# Mutations in a nanobody against a sugar phosphate isomerase/epimerase family protein

The site examined here poses a mixed chemical problem. Greasy helix residues lie beside polar loops, and arginines and acids sit close together, so a binder must bury nonpolar surface without leaving charges unpaired. The target was a sugar phosphate isomerase/epimerase family protein from *Clostridium perfringens*, and the binder was a nanobody. Structures and outcomes alike were computed, not measured; they are likely, but remain unverified.

Target sequence: MFLRCMSSDIEFLKYLKNNIKYDIKFTCDIKQAYKSNENPLHYIDIMGKDLVNFHINDRDEKSICLLPGKGRVNYKPIIEKLKTLDYKGPLIIEVYRDNFKTYEELKDVKDFIEKKLLV

Starting nanobody sequence: QVQLVESGGGLVQPGGSLRLSCAASGFTFKYYTMAWFRQAPGKEREGVSWLSVLDDFPTYVDSVKDRFTISRHNANNTVYLQMNMLKPEDTAIYYCAAVRTPRLRPGPEDADYWGQGTQVTVSS

Modelled complex:
Amino acid sequence: MFLRCMSSDIEFLKYLKNNIKYDIKFTCDIKQAYKSNENPLHYIDIMGKDLVNFHINDRDEKSICLLPGKGRVNYKPIIEKLKTLDYKGPLIIEVYRDNFKTYEELKDVKDFIEKKLLV
Amino acid sequence: QVQLVESGGGLVQPGGSLRLSCAASGFTFKYYTMAWFRQAPGKEREGVSWLSVLDDFPTYVDSVKDRFTISRHNANNTVYLQMNMLKPEDTAIYYCAAVRTPRLRPGPEDADYWGQGTQVTVSS
Repeated sequence: MFLRCMSSDIEFLKYLKNNIKYDIKFTCDIKQAYKSNENPLHYIDIMGKDLVNFHINDRDEKSICLLPGKGRVNYKPIIEKLKTLDYKGPLIIEVYRDNFKTYEELKDVKDFIEKKLLV
Repeated sequence: QVQLVESGGGLVQPGGSLRLSCAASGFTFKYYTMAWFRQAPGKEREGVSWLSVLDDFPTYVDSVKDRFTISRHNANNTVYLQMNMLKPEDTAIYYCAAVRTPRLRPGPEDADYWGQGTQVTVSS
């Protein structure tokens, strides 16, 4: 049995990884890291090869769950860490319903992902 | 042991330029928002500029926007503040700070580490 932990205090995540005998797997979510007052890069480093799911979203001064490319998140250091871990899990695009309205905005996200993140 | 060491302050005439540097050690630089704060005589310490590796562009307080530029060199753990078109109102002690929280525009109460400060004086 494995547990999924999306957002938690960094010291608690370290405790789980280092002290619990269960096979624990993690989901990292950029917006949840911000809500926990923590840098997503730190979560990725702690979760390591037990990271199995990743929720990608953007943020600006007003909103924390925007379509990727619509805010000011710099994804490069995140993508570099995922590559270093040989991460094979999904990149799940997550956006609050109120933060997009049109199919063209979703197409823009596809172009952003293909041209900026996956190269 | 954490250290933040500022340098580059001094006396400059109005309209002039200065470049501040902050050398950091003793912590994982990339997890932190690096920031400049300043404190003028008789005033509270205020945020000037913030830069995280997680943001595409830096944040500035309105009074310095388009005149100051923050940059960071992550390989050598150094933060810079290029200050152009300096005004007498920019006279203050400038502090480098490291801030763990990724909240945009963290205040002085959010800073985890502080430098000693470097004096900038803009006077005729």

Residues are numbered sequentially along each chain. In the starting model, Tyr31 in the binder's CDR1 lay against the target's Leu41, His42 and Asp45. In CDR2, Leu54 covered the target's Asn39, Pro40, Leu41 and Ile78, Asp55 paired with Arg59, and Asp56 and Phe57 met Arg72. In CDR3, Arg100 paired with the target's Glu38, Pro102 touched Tyr34, Asn37 and Glu38, and Leu104 covered Arg59, Glu61 and Arg72. Each candidate below was compared with the template, meaning the best design up to that point.

## Y31H + D55Y

The first candidate carried Y31H in CDR1 and D55Y in CDR2. It was predicted to bind far more weakly, and the template was kept. In the template, Tyr31 made a hydrogen bond to the target's Asp45 as well as nonpolar contacts, while Asp55 formed a salt bridge with the target's Arg59. The model gave no reliable placement for the variant, so its new contacts are unknown. Loss of the negative charge opposite Arg59 may have contributed, but the two mutations were not separated.

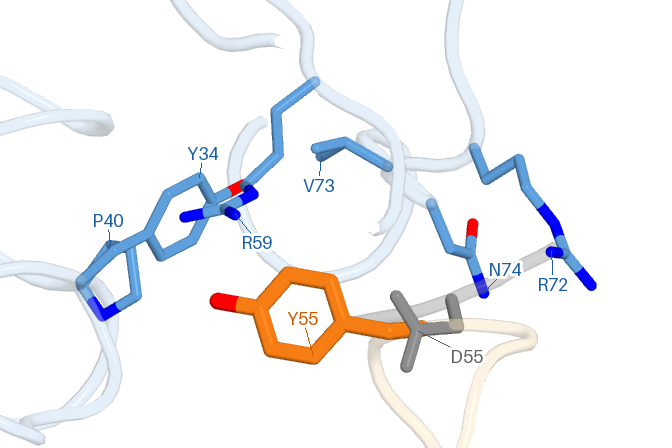
Close-up of D55Y, with the old side chain in gray, the new one in orange and target residues, including Arg59, Arg72 and Asn74, in blue. Each close-up shows one of several predicted models, with close polar atoms joined by dashes; the description keeps to bonds found in a majority of the models.

## Y31R + F57S + T101L

The next candidate combined Y31R in CDR1, F57S in CDR2 and T101L in CDR3. This set was computed to be strongly unfavorable, leaving the template unchanged. Binder residue Phe57 had rested on the target's Arg72, and Thr101 had made a hydrogen bond to the target's Asn37. Leucine's side chain cannot form such a bond, which may be part of the cause. No dependable pose emerged, and the three effects cannot be told apart.

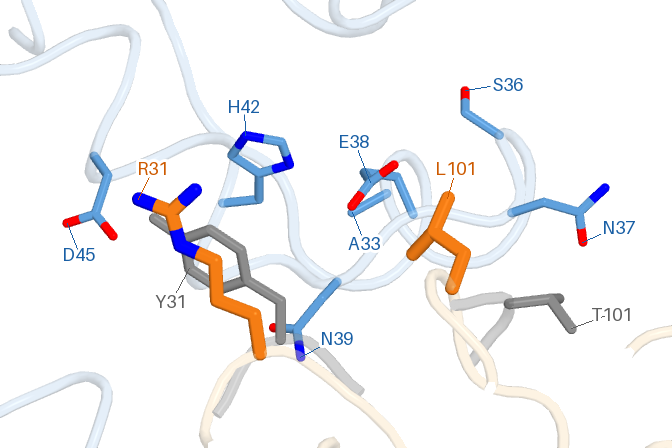
Close-up of Y31R and T101L laid onto the earlier design's pose, with target residues Asn37, Glu38, Asn39, His42 and Asp45 among those drawn.

## P102R + L104Y

Two CDR3 mutations followed, P102R and L104Y. Together they were predicted to make binding far weaker, so neither was carried forward. Pro102 had touched the target's Tyr34, Asn37 and Glu38, with its backbone bonded to Arg59; Leu104 had covered Arg59, Glu61 and Arg72. An added arginine near the target's Arg59 may have introduced repulsion. That remains an inference, since the modelled placement was too uncertain to show where either new side chain went.

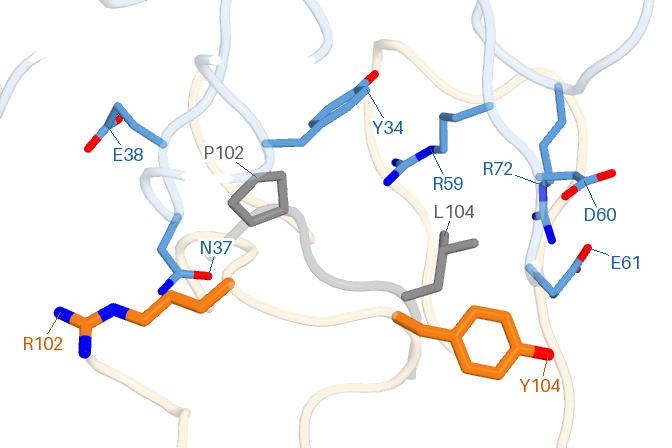
Close-up of P102R and L104Y laid onto the earlier design's pose, with target residues Tyr34, Asn37, Glu38, Arg59, Asp60, Glu61 and Arg72.

## T33S + F57S

This candidate joined T33S in CDR1 to F57S in CDR2. It, too, was predicted to bind far more weakly than the template, which stayed in place. Thr33 had no steady contact with the target, whereas Phe57 placed its ring against the target's Arg72 and bonded to it through the backbone. Serine is too small to replace that aromatic surface, a plausible contribution to the loss. The model could not settle on an interface, and the role of T33S stayed unresolved.

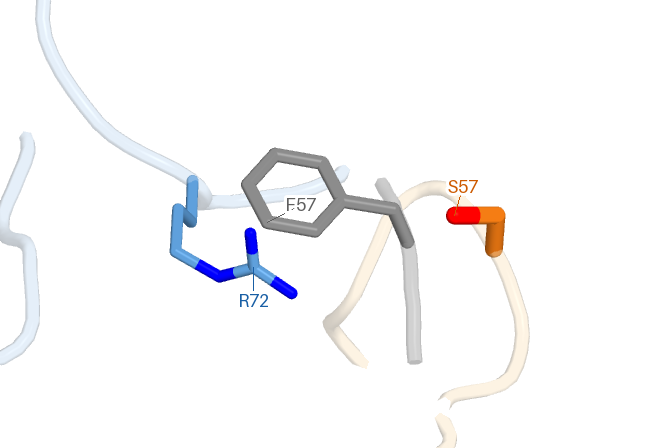
Close-up of F57S beside the target's Arg72.

## Y31L + T101S

Here Y31L in CDR1 was paired with T101S in CDR3. The pair was computed to be favorable and became the new template. Leu31 kept the backbone hydrogen bond to the target's Asn39 and the contacts with Leu41 and His42, but lost those with Asp45. Ser101 retained the hydrogen bond to the target's Asn37, as expected of another small hydroxyl residue. The listed contacts do not explain the gain, and the credit cannot be divided between the two mutations.

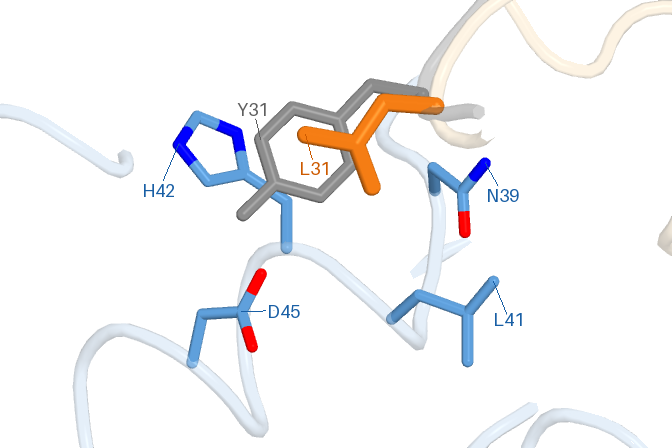
Close-up of Y31L with target residues Asn39, Leu41, His42 and Asp45.

## L104F

A single CDR3 mutation, L104F, was made next. It was predicted to tighten binding and was carried forward. Leu104 had already covered the target's Arg59, Glu61 and Arg72; Phe104 kept all of these and reached Asp60 as well. Its larger aromatic side chain probably covers more of this charged patch. Nearby, the binder's Asp56 gained a salt bridge with the target's Arg72 but lost contact with Asn74, while Asp55 gave up its own pairing with Arg72.

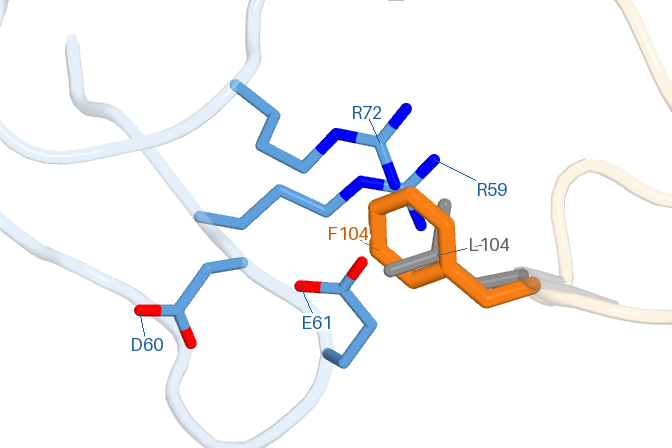
Close-up of L104F with target residues Arg59, Asp60, Glu61 and Arg72.

## F57W + R100H

With Phe104 in the template, F57W in CDR2 was tested together with R100H in CDR3. The candidate was predicted to bind about as tightly as the template, which was retained. Trp57 preserved both the backbone bond and the side-chain contact with the target's Arg72. His100 exchanged a salt bridge with the target's Glu38 for a hydrogen bond and lost the bond to His42. The preserved aromatic contact at position 57 may help account for the small net change.

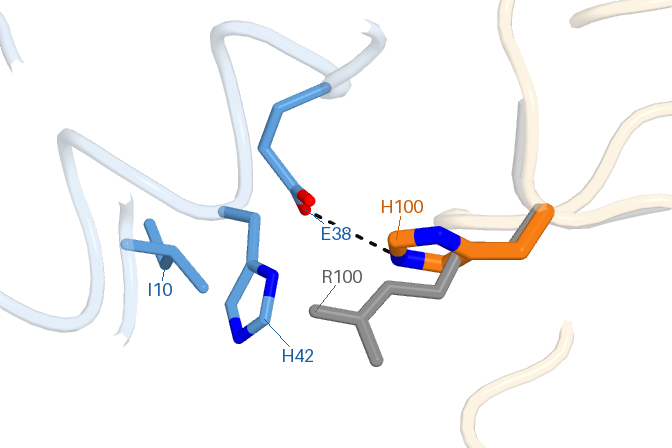
Close-up of R100H with target residues Ile10, Glu38 and His42.

## F57S

This candidate tested F57S alone. The mutation was computed to be unfavorable, though less severely than in the earlier combinations, and was not kept. Ser57 still bonded to the target's Arg72 through its backbone but no longer covered it with a side chain. The binder's Asp55, Pro102 and Phe104 also lost contacts with the target's Arg59. The missing aromatic surface is the likeliest reason, since the backbone bond survived.

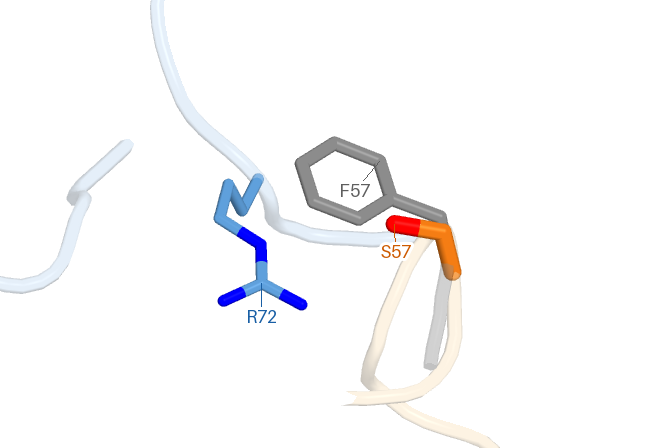
Close-up of F57S with the target's Arg72.

## P58L + F104N

P58L in CDR2 and F104N in CDR3 were introduced together. Binding was predicted to be far weaker, and the template did not change. Pro58 made only marginal contact with the target's Arg72, while Phe104 covered Arg59, Asp60, Glu61 and Arg72. Asparagine is smaller and polar, so it probably could not supply the same cover. Without a trustworthy pose, the share due to P58L is unknown.

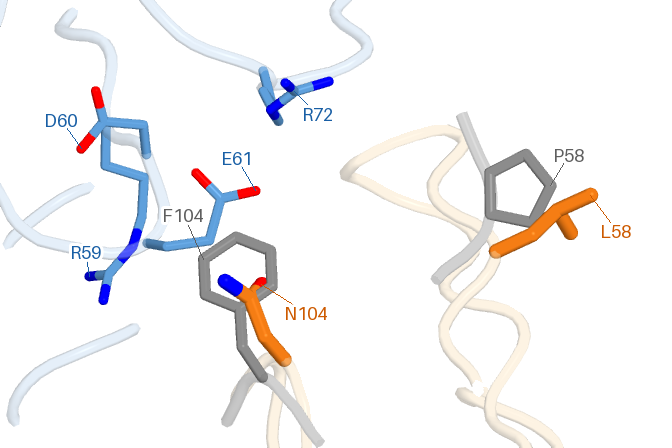
Close-up of P58L and F104N with target residues Arg59, Asp60, Glu61 and Arg72.

## S101Y + F104G

The following candidate had two CDR3 mutations, S101Y and F104G. It was predicted to bind far more weakly, and the template remained as before. Ser101 had made a hydrogen bond to the target's Asn37. At position 104, glycine removed the entire side chain that had covered the target's Arg59, Asp60, Glu61 and Arg72, which probably hurt. The bulkier Tyr101 may also have mattered, but the interface could not be modelled with confidence.

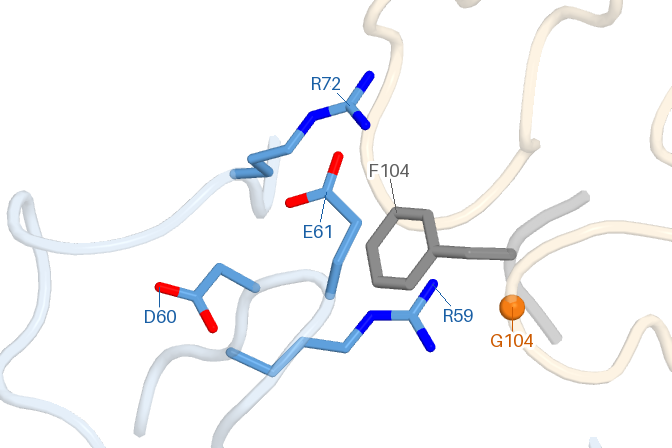
Close-up of F104G laid onto the earlier design's pose, with target residues Arg59, Asp60, Glu61 and Arg72.

## F57Y + P58E

Neighboring CDR2 positions changed in this candidate, through F57Y and P58E. The combination was computed to be highly unfavorable and was set aside. Phe57 had contacted the target's Arg72 through both ring and backbone, while Pro58 only grazed that residue. Tyrosine is aromatic and glutamate could in principle attract an arginine, so simple chemistry does not explain the result. No clear pose was available to show what had gone wrong.

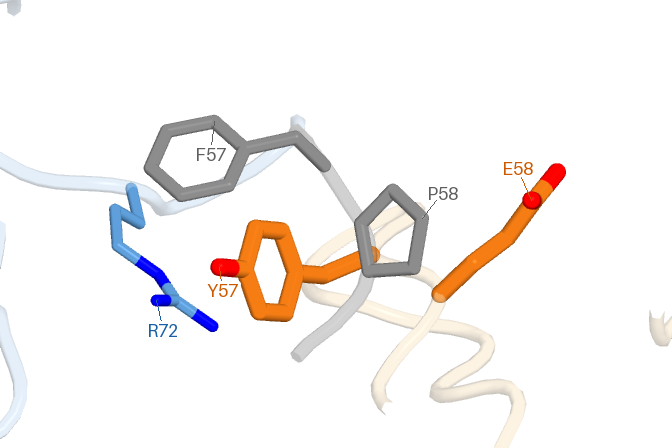
Close-up of F57Y and P58E with the target's Arg72.

## D56H + F57W

D56H and F57W, both in CDR2, were then combined. The candidate was predicted to bind with essentially unchanged strength, so the template stayed. His56 lost the salt bridge with the target's Arg72 but kept the backbone bond, touched Asn74 and made a side-chain hydrogen bond to the backbone of Val73. Trp57 held the same contacts with Arg72 as Phe57. These new polar contacts may have offset the lost charge pairing, even though the binder's Asp55 also lost its salt bridge with the target's Arg59.

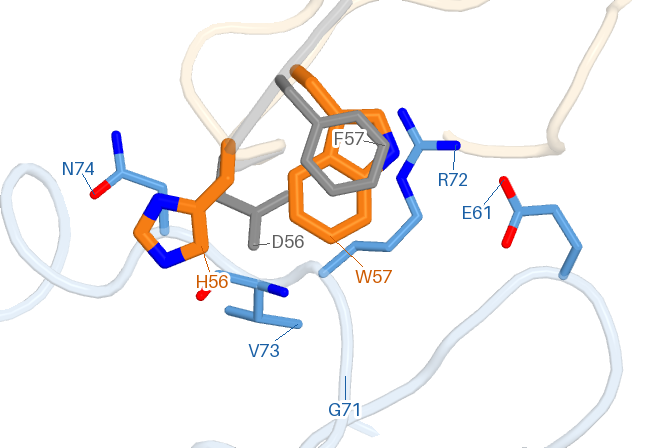
Close-up of D56H and F57W with target residues Glu61, Gly71, Arg72, Val73 and Asn74.

## P102M + R103E

In CDR3, P102M was joined by R103E. Predicted binding was again about equal to that of the template, which was not replaced. Met102 kept its contacts with the target's Tyr34 and Glu38, exchanged side-chain contact with Asn37 for Asn39, and bonded through its backbone to Asn37 and Arg59. Residue 103 made only slight contact with the target's Asn37 before and after. Methionine, like proline, is nonpolar, which may explain why it was tolerated; the binder's Asp55 nevertheless lost its pairing with Arg59.

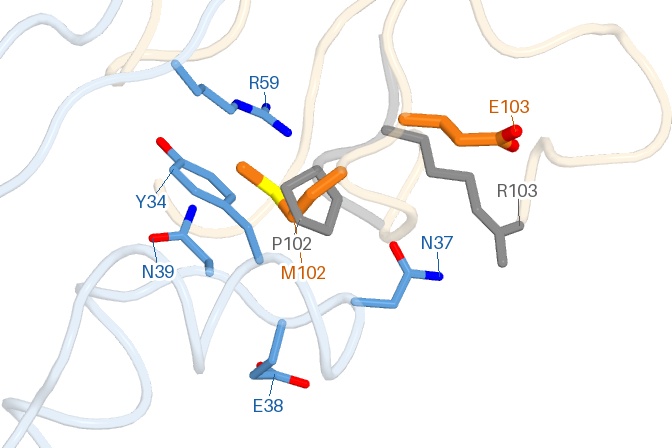
Close-up of P102M and R103E with target residues Tyr34, Asn37, Glu38, Asn39 and Arg59.

## F57R + F104K

Both aromatic residues near the target's Arg72 were altered here, by F57R and F104K. The candidate was predicted to bind far more weakly and was dropped. Phe57 and Phe104 had each covered Arg72, and Phe104 had also touched the target's Arg59, Asp60 and Glu61. Two new positive charges close to the target's arginines probably caused repulsion. Which mutation did more harm cannot be said, as the model offered no firm placement.

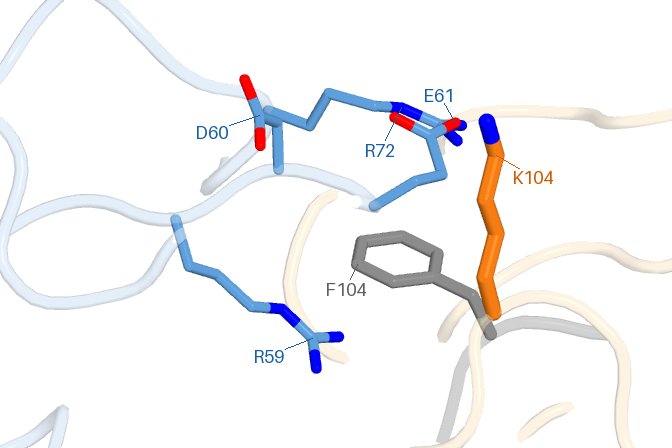
Close-up of F104K laid onto the earlier design's pose, with target residues Arg59, Asp60, Glu61 and Arg72.

## P102V

P102V was next examined by itself. Its predicted effect was close to neutral, and the template was left alone. Val102 held the contacts of Pro102 with the target's Tyr34, Asn37 and Glu38, added Asn39, and gained a backbone bond to Asn37 beside the one to Arg59. Against this, the binder's Asp55 lost its salt bridge with the target's Arg59. These opposing changes may have roughly cancelled.

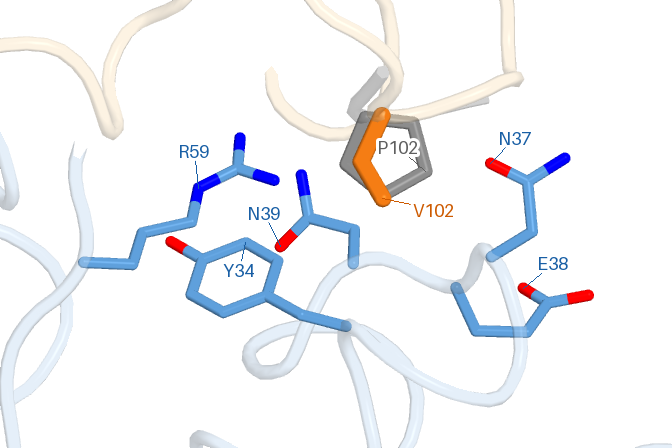
Close-up of P102V with target residues Tyr34, Asn37, Glu38, Asn39 and Arg59.

## L31N + S101L + F104L

This candidate placed L31N in CDR1 alongside S101L and F104L in CDR3. It was computed to be far less favorable than the template, which was retained. Leu31 had touched the target's Leu41 and His42, Ser101 had bonded to Asn37, and Phe104 had covered the Arg59 and Arg72 region. Polar Asn31 was probably a poorer match for Leu41. The interface was not confidently resolved, however, and no single mutation can be held responsible.

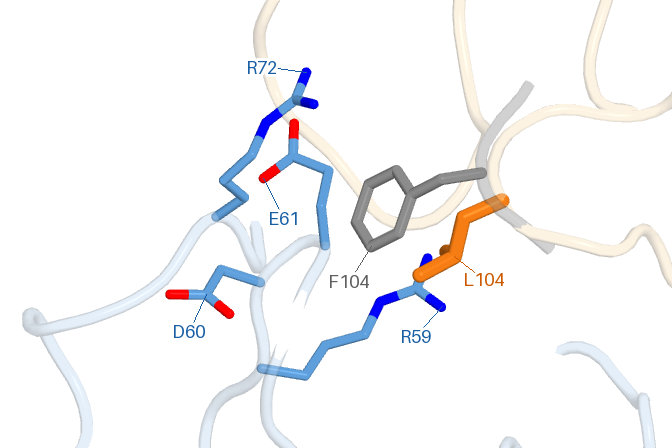
Close-up of F104L laid onto the earlier design's pose, with target residues Arg59, Asp60, Glu61 and Arg72.

## K30S + L31Y + P102V

The last candidate united K30S and L31Y in CDR1 with P102V in CDR3. It was predicted to bind more tightly and became the template. Ser30 gained a backbone bond to the target's Asn39. Tyr31 restored contact with Asp45, including a hydrogen bond, while Val102 repeated its earlier contacts. The binder's Asp55 and Asp56 lost their salt bridges with the target's Arg59 and Arg72. Since P102V alone had been near neutral, the gain probably depended on the CDR1 mutations, alone or in combination.

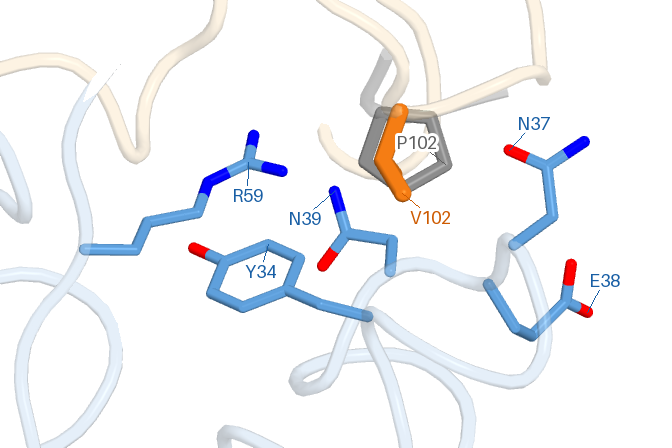
Close-up of P102V in this combination, with target residues Tyr34, Asn37, Glu38, Asn39 and Arg59.

## Final design

This last template was the best design overall, and was predicted to bind far more tightly than the start, with moderate confidence in its modelled interface. It differed from the start by K30S, T101S, P102V and L104F; position 31 had returned to tyrosine.

Final nanobody sequence: QVQLVESGGGLVQPGGSLRLSCAASGFTFSYYTMAWFRQAPGKEREGVSWLSVLDDFPTYVDSVKDRFTISRHNANNTVYLQMNMLKPEDTAIYYCAAVRSVRFRPGPEDADYWGQGTQVTVSS

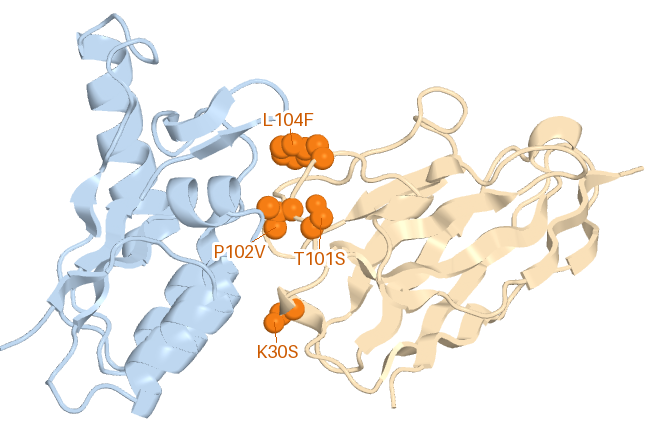
The whole final complex, with the target in pale blue, the binder in pale orange and the side chains that differ from the start as orange spheres.

## What this target wants from a binder

The predictions favored a large aromatic side chain at binder position 104, over the target's Arg59, Asp60, Glu61 and Arg72. Phenylalanine beat leucine in a direct comparison. Tyrosine, asparagine, glycine and lysine appeared only in failed combinations, so their individual costs are uncertain.

Position 57 called for an aromatic residue against the target's Arg72. Phenylalanine served well, tryptophan was tolerated in two combinations, and serine alone weakened predicted binding. Tyrosine failed only alongside P58E, so it is not excluded. Proline at position 58 was the safer choice, though its replacements were never tested alone.

At position 31, tyrosine and leucine both occurred in improved designs, each able to contact the target's Leu41 and His42. Histidine, arginine and asparagine occurred only in failed sets. Serine at position 30 was compatible with the best design, but its own effect was not isolated.

A small hydroxyl residue suited position 101, facing the target's Asn37; leucine and tyrosine there accompanied large predicted losses. Position 102 accepted proline, valine or methionine, whereas arginine appeared only in a failed pair.

Charge pairing was less decisive. Histidine was tolerated at positions 56 and 100 when combined with F57W, and the best design lacked the salt bridge between the binder's Asp55 and the target's Arg59. Overall, the predictions favored preserving aromatic cover over the arginines and small polar contact at Asn37, while avoiding extra positive charge near Arg59 and Arg72.